The target is O-6-methylguanine DNA methyltransferase from Archaea.

Target sequence: MWLKVVKMNLYGFEVKVVFLVNANIVLAYAWHYDEKRALNHLNKIKKFHNLKGYVKKSNKLEAWLKKKIEETVIDGMEFDLPEFNYKNKLVYENIIKISKGKTATYAQIAKKSKVKYTELLATLMKNPFQVLIPCHRLLTNKGTLFGFYPLGKEVKRKLLELEGVRLKR

Starting minibinder sequence: SNALYSAFIGALRELAKQKEKSNPDMSELLRLLAKDAADKQKKGEPPEKFIKLVLEVIKAMVDDSEDVLDALKKAVRNN

Predicted structure:
């Protein structure tokens, strides 16, 4: 069953969001500035994690996601990752432990998660719950933003500012 | 395959040097990817899958990547 495209306002950025669902459980979501790129990204996440499910677009799921993002960014709550065998799951578990208002370096997370740097970055760009698994809280050793796929580093900057993190210009 | 690794690592390092002032995030990424590539070369892993992953990571993680991607693709094609 196909649903209409869902628009979402992410703190001033208008995005399109699509969900991967199995047995009424959200396994992943993806977003981008247009639907085609959001769907393409979701398919890459699905393939990377070998997930089984169908694509769903729903105002109910969008509302659920908006609430979860507020819980993470504003209230500082930890996300409960669904019990699926996500590839490099330890990376996501270690990132979830980074509190609102705190940061960690990419190098620290790679070391703690026992992955090489290239594998860390591949794992981050396939984040099945971007923001809820707070990859925006990662900085370089020099304290720079680096990047934030797929929405761009200005979204990452906004999220960190909302969380009370002071950033270099 | 060893020649392909060497060409790719060399291109990563040269591009990192070229980008040091204009795009320091890209420069840092390219140096870290070159280190990982050198480790894989020492282990004797086939280069093609790793090169594809590196190109995807560069495209995804840093803005204004097209000139870097084109240069890397040329380095691979010439070997």

Every structure and outcome described here is a model's prediction, not an experimental result.

## V57→I

Binder V57, in helix 3, rests against target L121. According to the structural model, V57→I increases binding, and the mutant becomes the best design so far. Isoleucine keeps that contact and also reaches target T118 and M125, so its extra carbon probably fills spare room along the target helix.

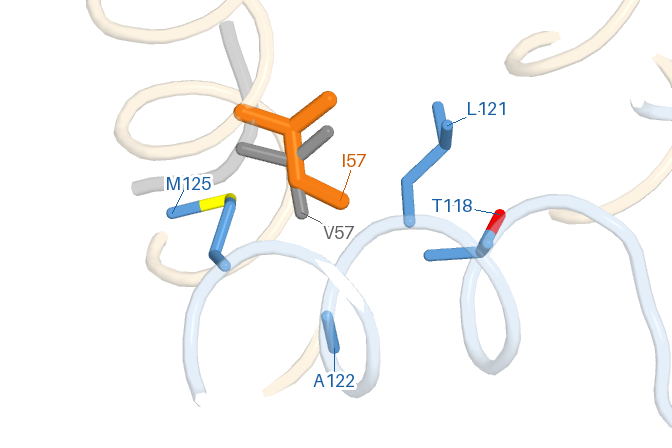
V57→I beside target T118, L121, A122 and M125, with the old side chain gray, the new one orange and target residues blue. These views use one predicted model apiece and draw its polar contacts as dashes; some don't hold up in repeat predictions, and the text doesn't count them.

## D36→Y

Binder D36, in helix 2, hydrogen-bonds to the backbone and side chain of target T118. Under D36→Y, predicted binding is greatly impaired, and aspartate stays. The model cannot place this mutant reliably on the target. A bulky ring is presumably a poor substitute for a compact hydrogen-bond acceptor.

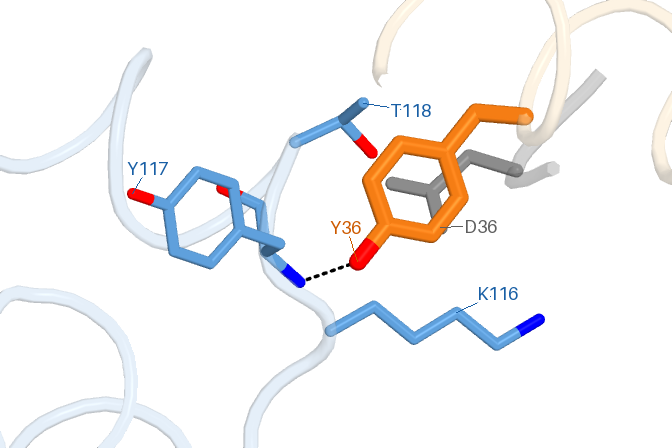
D36→Y with target K116, Y117 and T118.

## D36→V

Consider D36→V, which puts a small, branched hydrocarbon in place of the same partner of target T118. Relative to the best design so far, predicted affinity is sharply lowered, and the mutant is set aside. Again no dependable bound arrangement emerges. Valine is close to aspartate in size, which suggests that the missing carboxylate matters more than bulk.

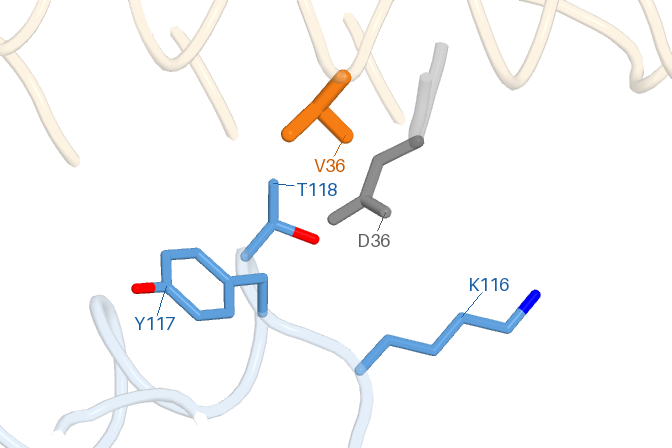
D36→V with target K116, Y117 and T118.

## L29→F and A60→I

Binder L29, in helix 2, touches target F146, while binder A60, in helix 3, lies against target M125 and Y149. For L29→F with A60→I, the computed verdict is strongly unfavorable, and neither is kept. Phenylalanine adds contacts with target Y117 and L121, and isoleucine retains alanine's partners, but binder L53 loses touch with target T118. The added bulk may shift the binder, though this mutant cannot show which replacement is responsible.

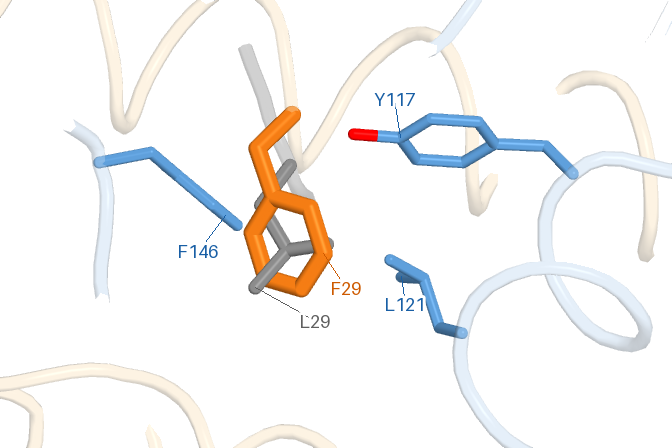
L29→F with target Y117, L121 and F146.

## A60→I

Here A60→I is made alone, at the binder's contact with target M125 and Y149. Computationally, the mutant binds far less favorably than the best design so far, so alanine stays. Isoleucine touches the same partners, while binder L29 gains target Y117 and binder E56 loses a salt bridge to target K126. This replacement is harmful by itself, probably because the space is too shallow for a large, branched side chain.

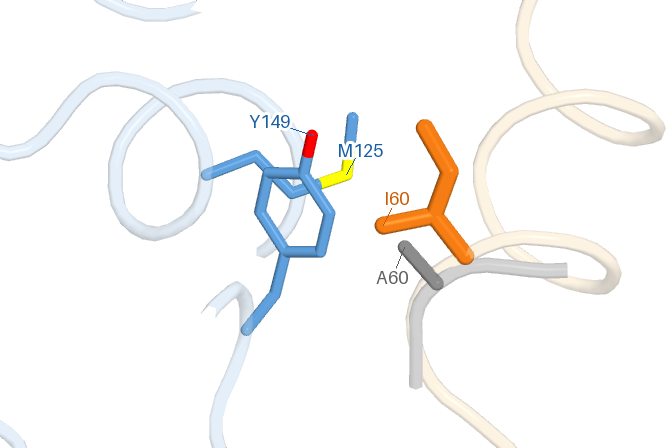
A60→I with target M125 and Y149.

## D36→S

D36→S offers a short hydroxyl side chain in place of the binder carboxylate that hydrogen-bonds to target T118. In the model it greatly decreases binding and is dropped. Serine only grazes T118, binder L33 and L53 lose contact with that residue, and binder K43 comes near the like-charged target K116. Polarity alone seems insufficient: tyrosine, valine and serine all lack aspartate's charge and hydrogen-bonding geometry.

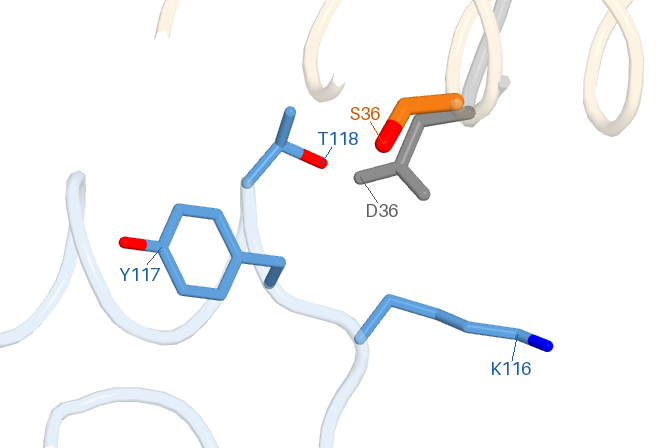
D36→S with target K116, Y117 and T118.

## L29→Y

Under L29→Y, which replaces the binder leucine lying on target F146, predicted binding is severely impaired, and leucine is retained. Tyrosine extends to target Y117 and L121, and helix 3 of the binder gains contacts too, but binder D36 loses its hydrogen bond to the backbone of target T118. The larger ring appears to gain packing at the cost of a more valuable polar interaction.

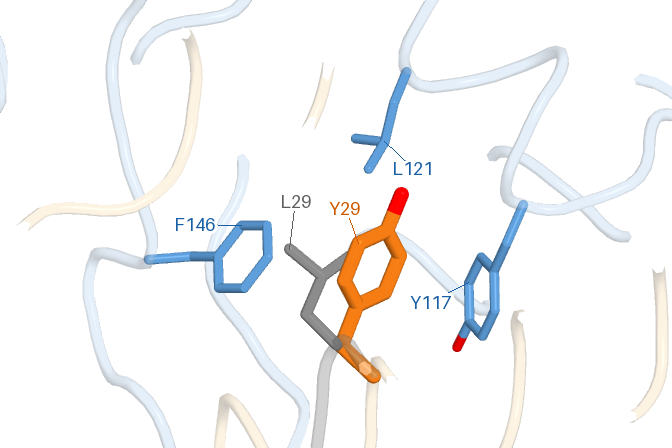
L29→Y with target Y117, L121 and F146.

## L32→Y

Consider L32→Y, at a binder helix 2 position that leans on target Y117. Predicted affinity is raised, and this mutant becomes the best design so far. Tyrosine keeps the contact and hydrogen-bonds to target N141, whose backbone and side chain now also bond to binder E28. A ring tipped with a hydroxyl plausibly suits a site where an aromatic surface meets a polar loop.

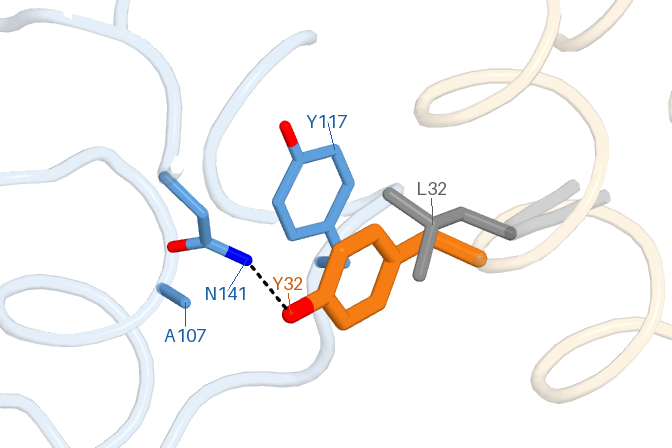
L32→Y with target A107, Y117 and N141.

## E28→D

E28→D shortens the acidic side chain in binder helix 2 that now hydrogen-bonds to target N141. The computed verdict is about neutral, and glutamate stays. Aspartate forms a salt bridge with target K142 instead, binder Y32 loses its bond to target N141, and binder E56 pairs with target K126. These polar interactions seem to trade roughly evenly, so the bonds to N141 look replaceable.

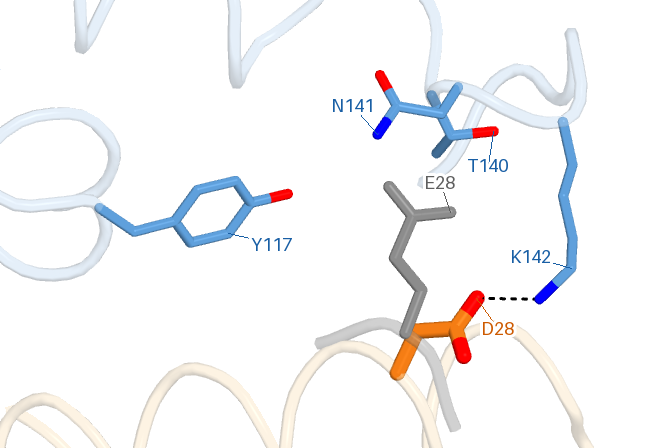
E28→D with target Y117, T140, N141 and K142.

## L29→R

L29→R puts a long, charged side chain where the binder's leucine meets target F146. Computationally, this mutant binds much less favorably than the best design so far and is discarded. Arginine still touches F146 and hydrogen-bonds to target Y117, but binder D25 leaves F146 and binder M61 loses its backbone hydrogen bond to target G147. Like the aromatic rings, arginine probably needs more room than this position offers.

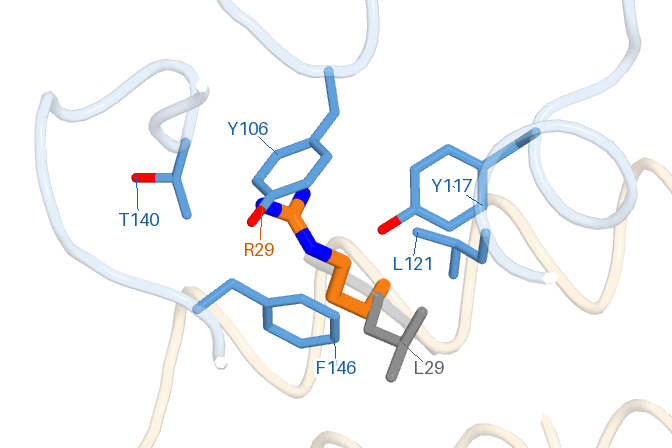
L29→R with target Y106, Y117, L121, T140 and F146.

## A60→G and V62→F

Binder A60 contacts target M125 and Y149, and binder V62, in a loop, contacts target F146. According to the model, A60→G with V62→F decreases binding, and neither is carried forward. Glycine scarcely reaches alanine's partners, phenylalanine stays on F146, and binder E28 lets go of target N141. Lost methyl packing, a more flexible helix or the larger ring could each contribute, and their effects cannot be separated here.

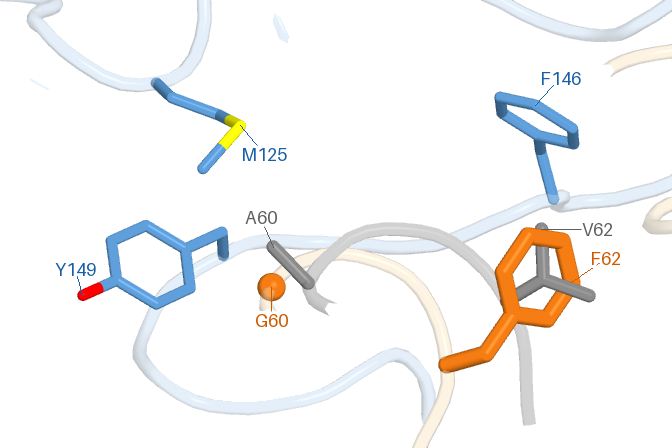
A60→G and V62→F with target M125, F146 and Y149.

## F50→Y

Binder F50, in helix 3, sits against target T118. Under F50→Y, modelled binding is greatly impaired, so phenylalanine remains. Tyrosine makes little contact with T118, binder E28 loses target N141, and binder K40 and K43 approach the positive charge of target K116. The added hydroxyl may be hard to accommodate in a snug, nonpolar space, unsettling the fit.

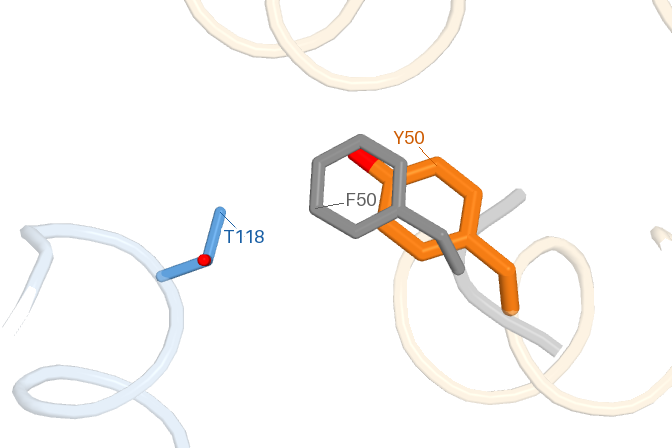
F50→Y with target T118.

## M61→S

Consider M61→S in binder helix 3, where methionine touches target M125 and F146 and forms a backbone-to-backbone hydrogen bond with target G147. Expected affinity is lowered, and methionine is kept. Of these contacts serine retains only F146, and binder E28 also separates from target N141. The long, nonpolar side chain likely helps seat the backbone against the target loop.

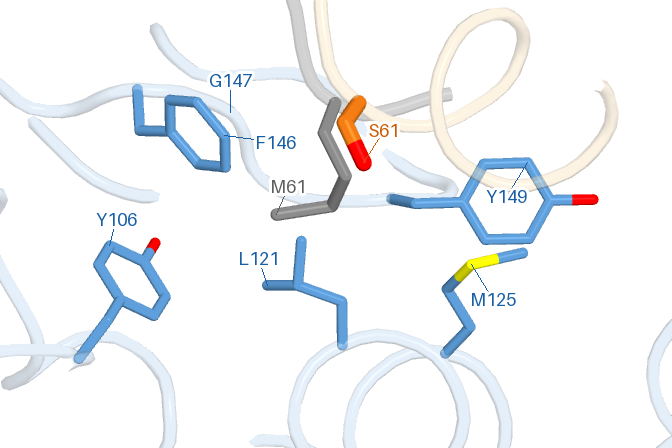
M61→S with target residues including M125, F146 and G147.

## L53→H

Binder L53, in helix 3, covers target T118 and A122. For L53→H, the predicted verdict is strongly unfavorable, and leucine stays. Histidine hardly meets either residue, and although binder L29 gains target Y117, binder M61 loses its bond to target G147. A flat, polar ring probably matches these methyl-bearing side chains less well than leucine does.

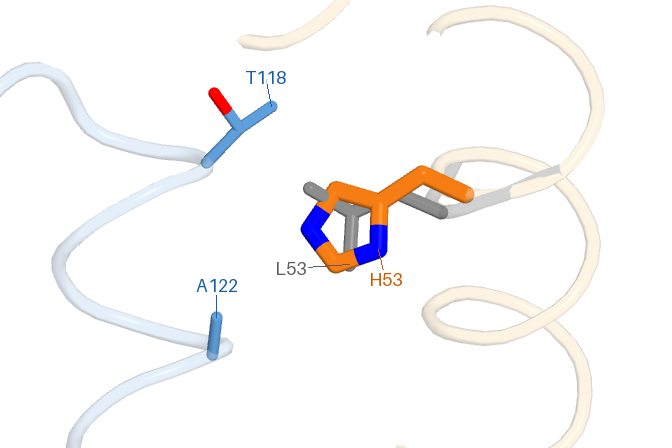
L53→H with target T118 and A122.

## G10→P and L33→I

Binder G10, in helix 1, has no lasting contact with the target, while binder L33, in helix 2, touches target T118. Computationally, the mutant carrying G10→P and L33→I binds more favorably than the best design so far, and both are kept. Proline likewise makes no consistent contact, isoleucine stays on T118, and binder D36 now also rests against target K116. These small changes do not clearly explain the gain, and neither replacement can be credited alone.

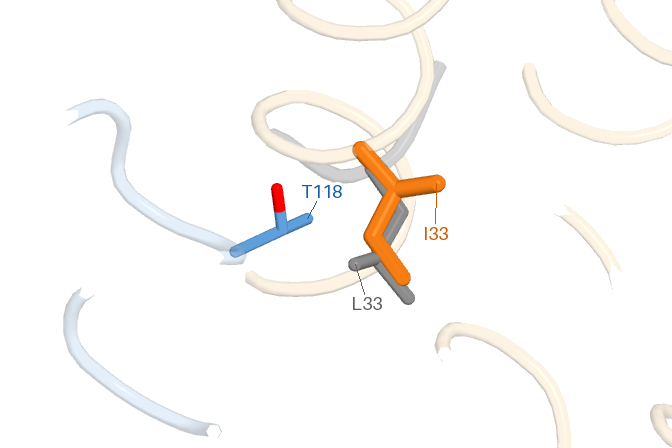
L33→I with target T118.

## The resulting design

The best design overall carries G10→P, L32→Y, L33→I and V57→I. It is predicted to bind far better than the starting design, with a confidently modelled interface.

Final sequence: SNALYSAFIPALRELAKQKEKSNPDMSELLRYIAKDAADKQKKGEPPEKFIKLVLEIIKAMVDDSEDVLDALKKAVRNN

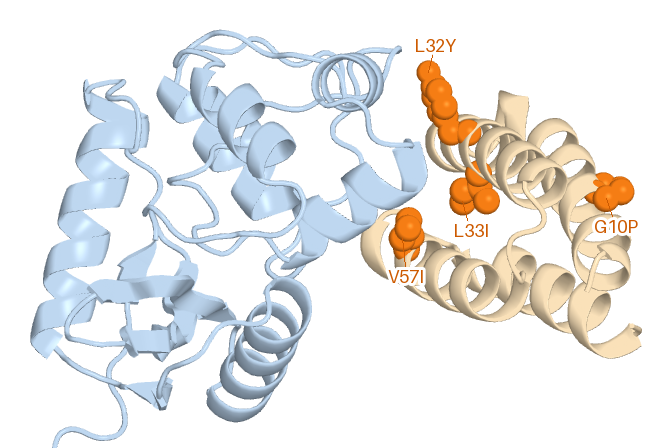
The final complex, with the target pale blue, the binder pale orange and side chains that differ from the start as orange spheres.

## What this target wants

The predictions favor aspartate at binder position 36, where it hydrogen-bonds to the backbone of target Y117 and T118 and to the T118 side chain. They favor closely fitted nonpolar residues along the target helix from T118 to M125: binder isoleucine or leucine at 33, phenylalanine at 50, leucine at 53, isoleucine at 57 and a small alanine at 60. Binder L29 and M61 extend this surface to target F146.

Beside this core, tyrosine is favored at binder position 32, spanning target Y117 and N141, and either acidic residue serves at 28. Binder D25, D39 and D63 make polar contacts with target T144, K116 and K153 respectively, though no mutant tests their value.

The predictions disfavor removing the carboxylate at binder position 36, enlarging 29 or 60, adding polarity at 50 or 53, and cutting 61 back to serine. New contacts are no guarantee of better predicted binding when the side chain that makes them displaces its neighbors.